# Fitting a minibinder to a JAB domain surface

A surface that mixes nonpolar side chains with acids and bases poses a double problem: a partner must exclude water from the former without leaving the latter buried and unpaired. Here that surface belonged to a JAB domain-containing protein from the Terrabacteria group, and the partner was a 94-residue helical minibinder. All structures and binding effects were computed, not measured.

Target sequence: MCSFHYEAEVTFRLAMPFHLTRIQYDQIVAQARDEAPLECCGIVGGRGDQAQKVYAARNADKSRVHYTIEPKDMLDATRDIEDVNEWEISAFFHSHPASDAYPSPTDVREAVQSGYSECSRFIIVSLLNPEKPVMRCFWLRGGIVSEEALVVAGNERLGA

Starting binder: SAEELFEELLDFLERLRDADKEEQAEILESLVELGSKSEELREQFAELFASSNLEEIVEEVIEAARDGSESRRRLAQRAVNAYLALRRIARAAR

This is the structural model for those sequences.
């Protein structure tokens, strides 16, 4: 069987980078810098491989090495993303004020336990060098770390 | 059986109304386990989820934690996590 009858039943998808605008990138970096040396966190609402809105959240742990998104912030973001805008939760983000932009064993375990590791990306911003933030994007499906390319476009709008 | 699981689902939902905050979090977590185990029930679950007041219950648990102890804040985290898992199950069934 070398042919396929329906395009809608094709399960292959081209791997695509995740896209942020410059404004969205700057918002995440600014939050990470403002909250250092504590970890910052938040949510990204989007559609497909394109971020639409960044939701800063409070870190309920108030910790340099761990984060928990404040429950009310998580609920409010989820409603705005899924109910108001009919987007999806495209990513979570948090910062590493004193380590590289790579998920720790704890980050991986908690992502899997949250149930979001199968449907959302995890973005990590490192301020190990505060003058040169590093932002990387990961899938953590099944607890396996797989990096996805992150593309930051300028704040360009066609026709704007 | 599917019938037994559906009856269990309805029983959990009926108990939420009169439950205290700790029991509400436990029931929400039990609903997640039930909804995760039965693919047959997911469409029925999505309909019941849409017609229930689960979000209002979770908001009340969060409000109770606003001035609260560490235990109330942990309870709010549990309730929100369970509720969000239920939302994902319901959305996947659509």
């Amino acid at each position: 069987m070398c042919s396929f009858h329906y395009e809608a039943e094709v399960t292959f998808r081209l791997a695509m980078p995740f896209h942020l605008t410059r404004i969205q990138y700057d918002q995440i970096v600014a939050q990470a810098r403002d909250e250092a040396p504590l970890e910052c966190c938040g949510i990204v609402g989007g559609r497909g491989d394109q971020a639409q809105k960044v939701y800063a959240a409070r870190n309920a742990d108030k910790s340099r090495v761990h984060y928990t998104i404040e429950p009310k912030d998580m609920l409010d973001a989820t409603r705005d993303i899924e109910d108001v805008n009919e987007w999806e939760i495209s990513a979570f983000f948090h910062s590493h004020p004193a380590s590289d932009a790579y998920p720790s064993p704890t980050d991986v375990r908690e992502a899997v336990q949250s149930g979001y590791s199968e449907c959302s990306r995890f973005i990590i911003v490192s301020l190990l060098n505060p003058e040169k933030p590093v932002m990387r994007c990961f899938w953590l499906r099944g607890g396996i770390v797989s990096e996805e390319a992150l593309v930051v476009a300028g704040n360009e709008r066609l026709g704007a | 059986s599917a019938e037994e699981l559906f009856e269990e689902l309805l029983d959990f939902l009926e108990r939420l109304r009169d439950a205290d905050k700790e029991e509400q979090a436990e029931i929400l977590e039990s609903l997640v386990e039930l909804g995760s185990k039965s693919e047959e029930l997911r469409e029925q679950f999505a309909e019941l989820f849409a017609s229930s007041n689960l979000e209002e219950i979770v908001e009340e648990v969060i409000e109770a934690a606003r001035d609260g102890s560490e235990s109330r804040r942990r309870l709010a985290q549990r309730a929100v996590n369970a509720y969000l898992a239920l939302r994902r199950i319901a959305r996947a069934a659509r």

Initially, binder helix 4 paired Glu55 and Glu59 with target Arg79. Helix 5 lay across target Pro71, Met74, Leu75 and Thr78, and offered arginines to target Glu82, Asp83 and Tyr116. Each design carried substitutions in the baseline, the best binder so far, and was compared with it.

## p.Leu9Ile, p.Ile62Val, p.Arg73Lys and p.Leu84Phe

With these substitutions, the binder was predicted to hold the target more avidly. Lys73 formed a salt bridge with target Glu70 and touched Ala60 and Pro71, whereas arginine had lacked a lasting partner. Phe84 traded target Met74 for Leu75 while keeping Thr78, and Val62 reached target Pro71 as well as Lys72. Position 9 lay outside the interface. The binder also shifted, and no single substitution could be credited. This design became the baseline.

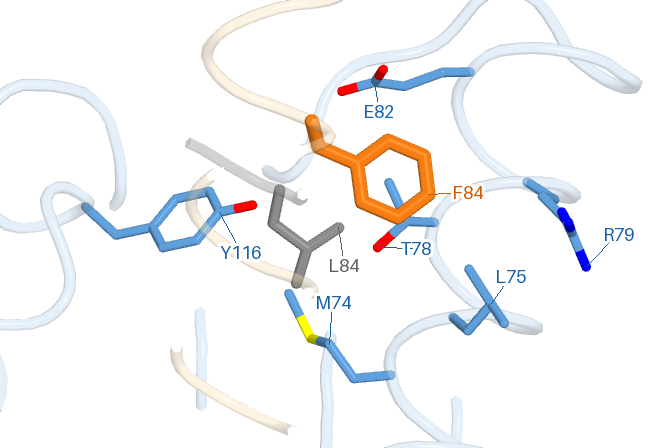
Substitution p.Leu84Phe (old side chain gray, new orange), with target Met74, Leu75 and Thr78 (blue). These views use one predicted model apiece and draw its polar contacts as dashes; the description keeps to bonds found in a majority of the models.

## p.Ile57Val, p.Asp67Gly and p.Gln77Val

Computed affinity following these substitutions turned out essentially unchanged, and the baseline stood. Gln77 had touched target Met74 and hydrogen-bonded to the Ile69 backbone; valine instead rested on target Pro71. A new hydrogen bond from binder Arg74 to target Thr68 may have compensated. Positions 57 and 67 made no lasting contact.

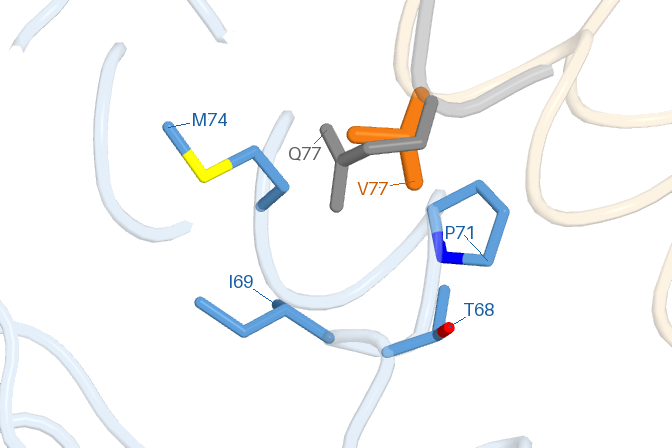
Substitution p.Gln77Val, with target Ile69, Pro71 and Met74.

## p.Lys73Ile, p.Phe84Tyr and p.Arg88Phe

Once these substitutions were made, the modelled binder held the target far more loosely. Ile73 lost the salt bridge to target Glu70, while Phe88 gave up target Glu82 and Tyr116 for His5. Tyr84 exchanged target Leu75 for Glu82 as the binder repositioned. Removing two charge pairs plausibly contributed to the decline.

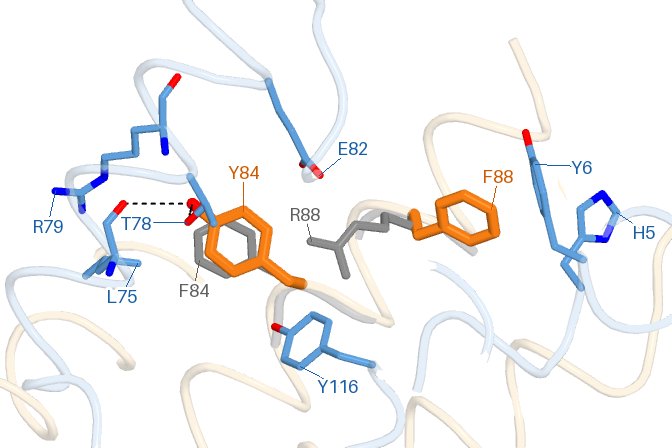
Substitutions p.Phe84Tyr and p.Arg88Phe, with target His5, Glu82 and Tyr116.

## p.Leu31Ile, p.Val62Ile and p.Gln77Ser

This design registered a predicted regression from the baseline. Ile62 added contact with target Leu75, and position 31 remained outside the interface. The short Ser77, however, lost glutamine's hold on target Ile69 and Met74. Unlike valine earlier, it supplied little replacement packing, which may explain the difference.

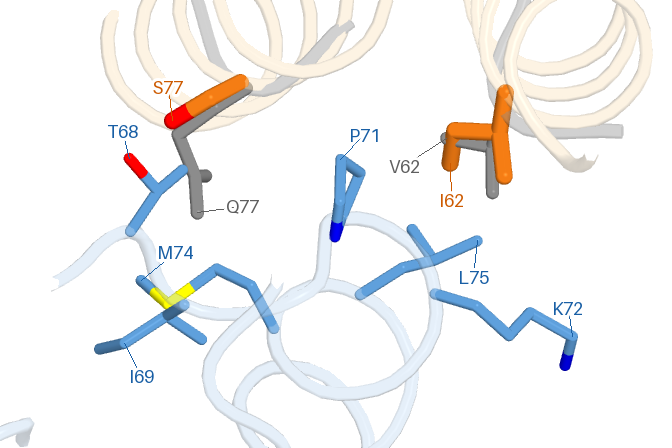
Substitutions p.Val62Ile and p.Gln77Ser, with target Ile69, Met74 and Leu75.

## p.Lys21Ile, p.Ala64Glu and p.Arg66Glu

For this combination, predicted binding was higher. Positions 21 and 64 had no persistent target partner, and position 66 only grazed target Glu70 before and after, so the contacts did not explain the gain. All three substitutions passed into the new baseline.

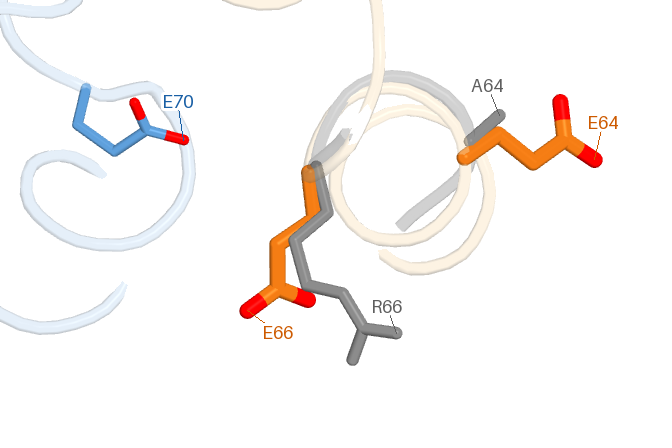
Substitutions p.Arg66Glu and p.Ala64Glu, with target Glu70.

## p.Glu55Arg, p.Val62Leu, p.Lys73Tyr and p.Arg74Pro

The binding prediction for this set was a large loss. Arg55 gained a salt bridge to target Asp76 but put positive charge beside Arg79, glutamate's former partner. Leu62 kept target Pro71 but lost Lys72 and Leu75. Tyr73 and Pro74 forfeited salt bridges to target Glu70 and Asp61, respectively, and the binder moved. Proline, lacking a backbone amide hydrogen, may also have disturbed helix 5.

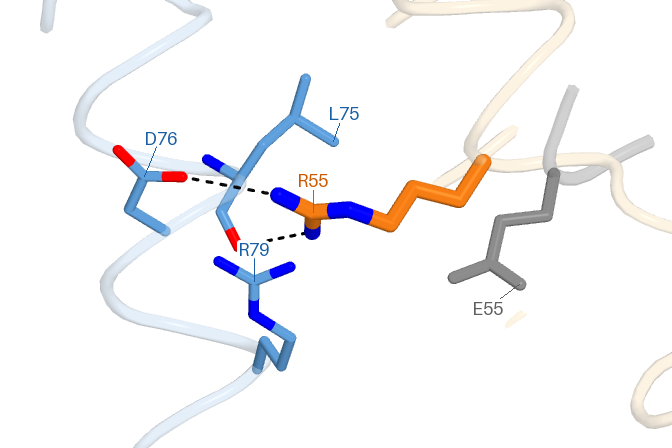
Substitution p.Glu55Arg, with target Leu75, Asp76 and Arg79.

## p.Glu70Asp, p.Arg74Tyr and p.Asn81Gly

With these changes, the binder was expected to bind less avidly. Asp70 preserved an acid beside target Asp61, while Tyr74 abandoned the salt bridge to that residue and reached target Glu110 and Gln113. Gly81 lost most of asparagine's contact with target Tyr116. Uncompensated repulsion and a more flexible helix were possible costs.

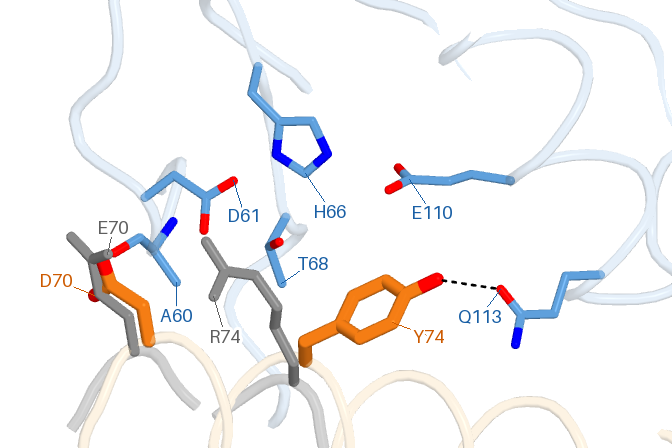
Substitutions p.Arg74Tyr and p.Glu70Asp, with target Asp61, Glu110 and Gln113.

## p.Glu55Pro, p.Val62Ala, p.Glu70Leu and p.Arg74Leu

Modelled affinity after these substitutions came out about the same, so the baseline was kept. Pro55 replaced the salt bridge to target Arg79 with a backbone hydrogen bond, and Ala62 no longer reached target Leu75. The two leucines removed both a repulsion and an attraction at target Asp61, effects that may have cancelled.

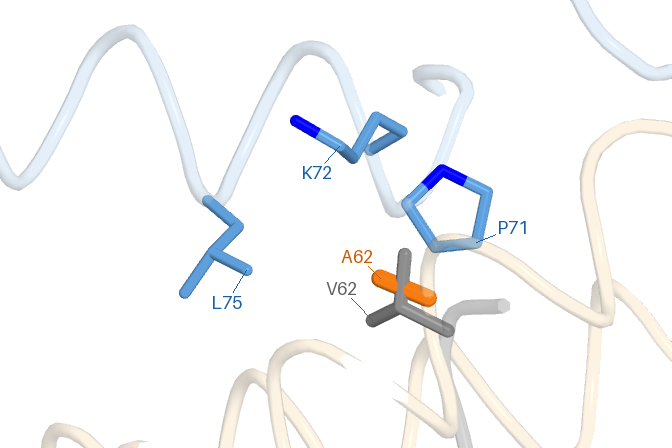
Substitution p.Val62Ala, with target Pro71, Lys72 and Leu75.

## p.Glu70His, p.Gln77Met, p.Phe84Val and p.Arg91Lys

Once these substitutions were in place, the binder was predicted to bind much as before, and none was retained. His70 replaced repulsion at target Asp61 with a hydrogen bond, while Met77 swapped the backbone bond to target Ile69 for packing. Val84 kept target Thr78 and exchanged Leu75 for Tyr116; Lys91 lost the bridge to target Asp83. Gains and losses apparently balanced.

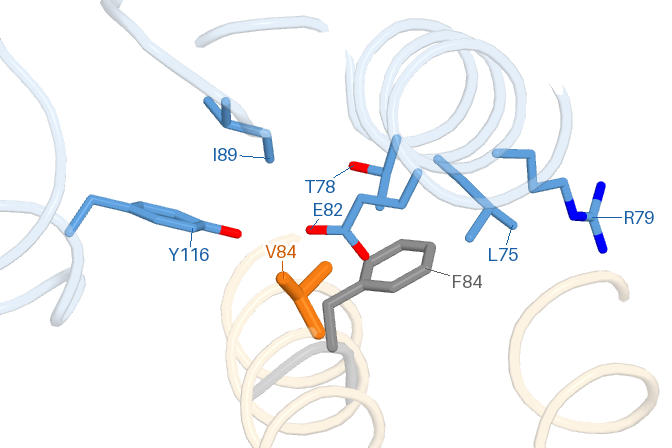
Substitution p.Phe84Val, with target Leu75, Thr78 and Tyr116.

## p.Glu66Pro, p.Lys73Pro and p.Phe84Ile

This design marked a computed step back from the baseline. In a shifted complex, Pro73 lost all of lysine's contacts, including the bridge to target Glu70, while position 66 had little to lose. Ile84 left target Leu75 for Met74 and Tyr116, retaining Thr78. Both prolines fell in helices and may have distorted them.

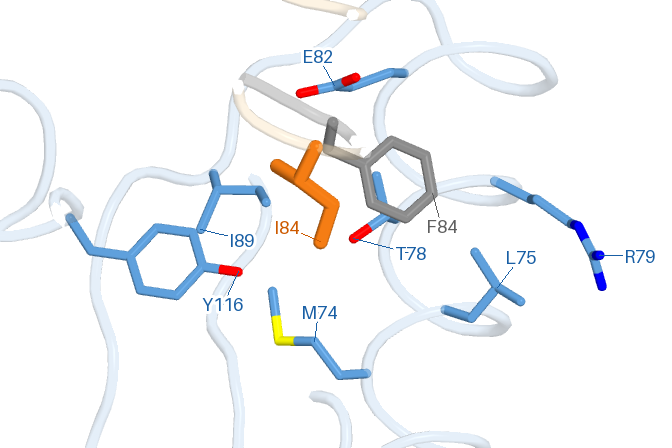
Substitution p.Phe84Ile, with target Met74, Thr78 and Tyr116.

## p.Glu70Asp, p.Arg87Tyr and p.Arg88Gly

For this trio, predicted binding was much lower. Tyr87 still touched target Glu82 and hydrogen-bonded to Asp83, but could not reproduce arginine's salt bridges. Gly88 lost target Glu82 and Tyr116, and Asp70 withdrew from target Asp61. Binder Arg91 also released target Asp83, suggesting that the acidic patch was left poorly compensated.

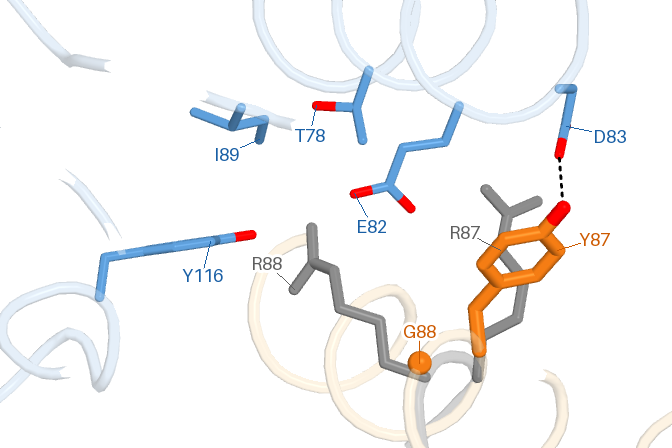
Substitutions p.Arg87Tyr and p.Arg88Gly, with target Glu82, Asp83 and Tyr116.

## p.Glu55Tyr, p.Glu70Trp, p.Arg74Tyr and p.Arg87Met

The computed verdict on these substitutions was a loss of binding. Tyr55 replaced the salt bridge to target Arg79 with packing and a hydrogen bond, and Trp70 lay against target Asp61. Tyr74 and Met87 disengaged, sacrificing bridges to target Asp61, Glu82 and Asp83. Neutral bulk seemed insufficient to repay so much lost charge pairing.

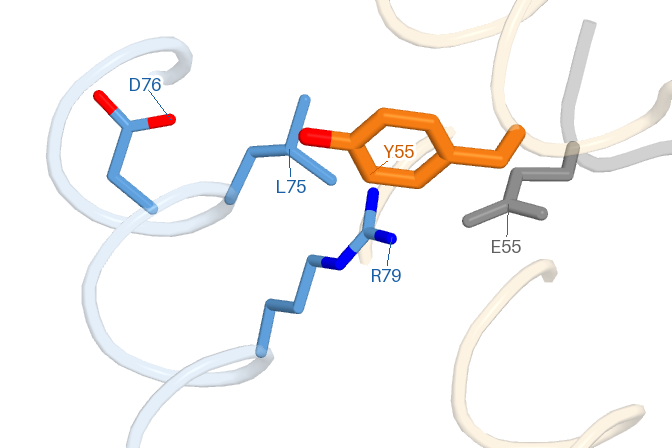
Substitution p.Glu55Tyr, with target Leu75 and Arg79.

## p.Val62Ile, p.Lys73Arg, p.Val80Leu and p.Phe84Leu

With this set, the binder was expected to bind about as avidly as the baseline, which remained in place. Ile62 kept valine's partners, whereas Arg73 lost lysine's. Leu80 added target Pro71, and Leu84 exchanged target Leu75 for Met74. In the shifted complex, binder Glu59 and Tyr83 covered target Leu75, perhaps offsetting the lost salt bridge.

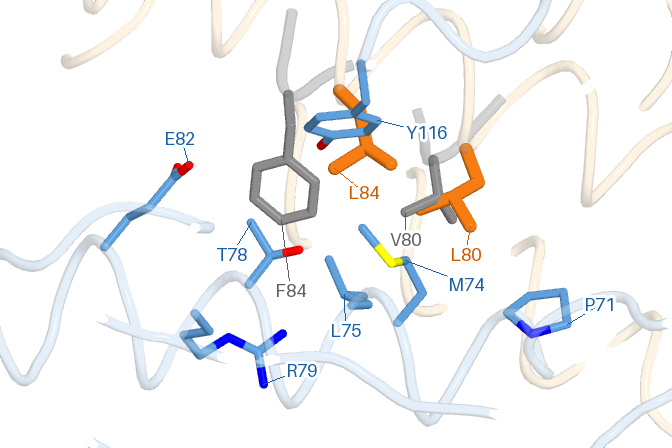
Substitutions p.Phe84Leu and p.Val80Leu, with target Pro71, Met74 and Thr78.

## p.Glu59Leu, p.Gln77Met, p.Asn81Pro and p.Phe84Tyr

Predicted affinity following these changes turned out far lower. Leu59 lost the salt bridge to target Arg79, and Met77 again traded the bond to target Ile69 for packing. Pro81 and Tyr84 kept their predecessors' partners. Since methionine had been tolerated earlier, the missing charge, a mid-helix proline or the added hydroxyl were likelier causes.

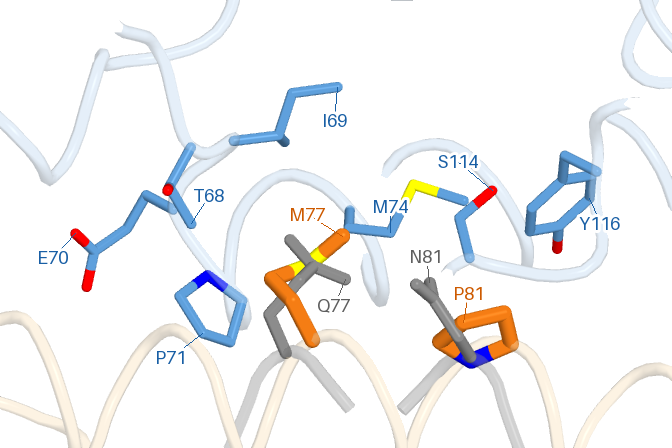
Substitutions p.Gln77Met and p.Asn81Pro, with target Ile69, Met74 and Tyr116.

## p.Glu70Asp, p.Phe84Tyr and p.Arg87Leu

Once these substitutions were introduced, the modelled binder bound more loosely. Asp70 left target Asp61, and Tyr84 moved off target Leu75 to touch Arg79 and hydrogen-bond to Asp83. Leu87 lost the bridges to target Glu82 and Asp83, a probable cost even though binder Arg91 picked up the former.

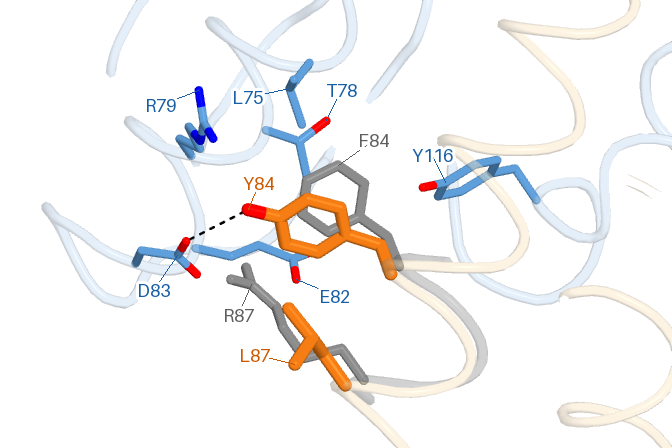
Substitutions p.Phe84Tyr and p.Arg87Leu, with target Arg79, Glu82 and Asp83.

## What the predictions favored

The best design was the fifth, which improved on the starting binder's predicted binding and had a confidently modelled interface. It combined p.Leu9Ile, p.Lys21Ile, p.Ile62Val, p.Ala64Glu, p.Arg66Glu, p.Arg73Lys and p.Leu84Phe.

Final binder: SAEELFEEILDFLERLRDADIEEQAEILESLVELGSKSEELREQFAELFASSNLEEIVEEVVEEAEDGSESRKRLAQRAVNAYFALRRIARAAR

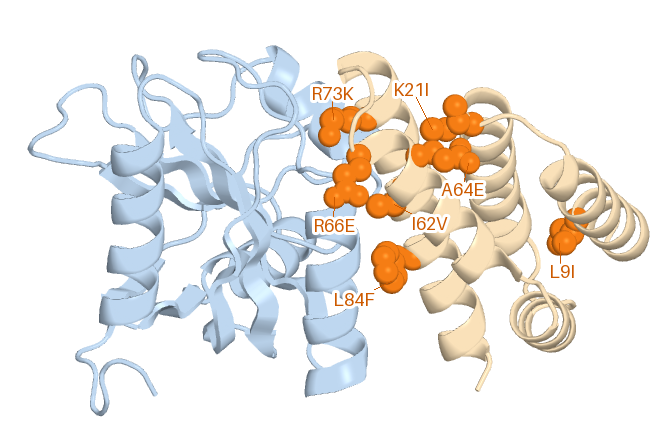
The final complex, with the target pale blue, the binder pale orange and substituted side chains as orange spheres.

Because substitutions always came in groups, individual preferences remained inferences. The predictions favored a nonpolar center, with binder Val62, Val80 and Phe84 covering target Pro71, Met74, Leu75 and Thr78, and allowed some latitude in size. Binder position 77 appeared to need either glutamine's hydrogen bond or nonpolar packing.

Around that center they favored complementary charges: binder Arg87 and Arg88 at target Glu82, Asp83 and Tyr116, and binder Glu59 at target Arg79. Binder Glu55, Lys73, Arg74 and Arg91 added salt bridges that seemed more replaceable.

The choices to avoid, seen only in designs predicted to bind worse, included uncharged residues at binder positions 87 or 88, proline in helix 5, serine at 77, tyrosine at 74 or 84, and aspartate at 70.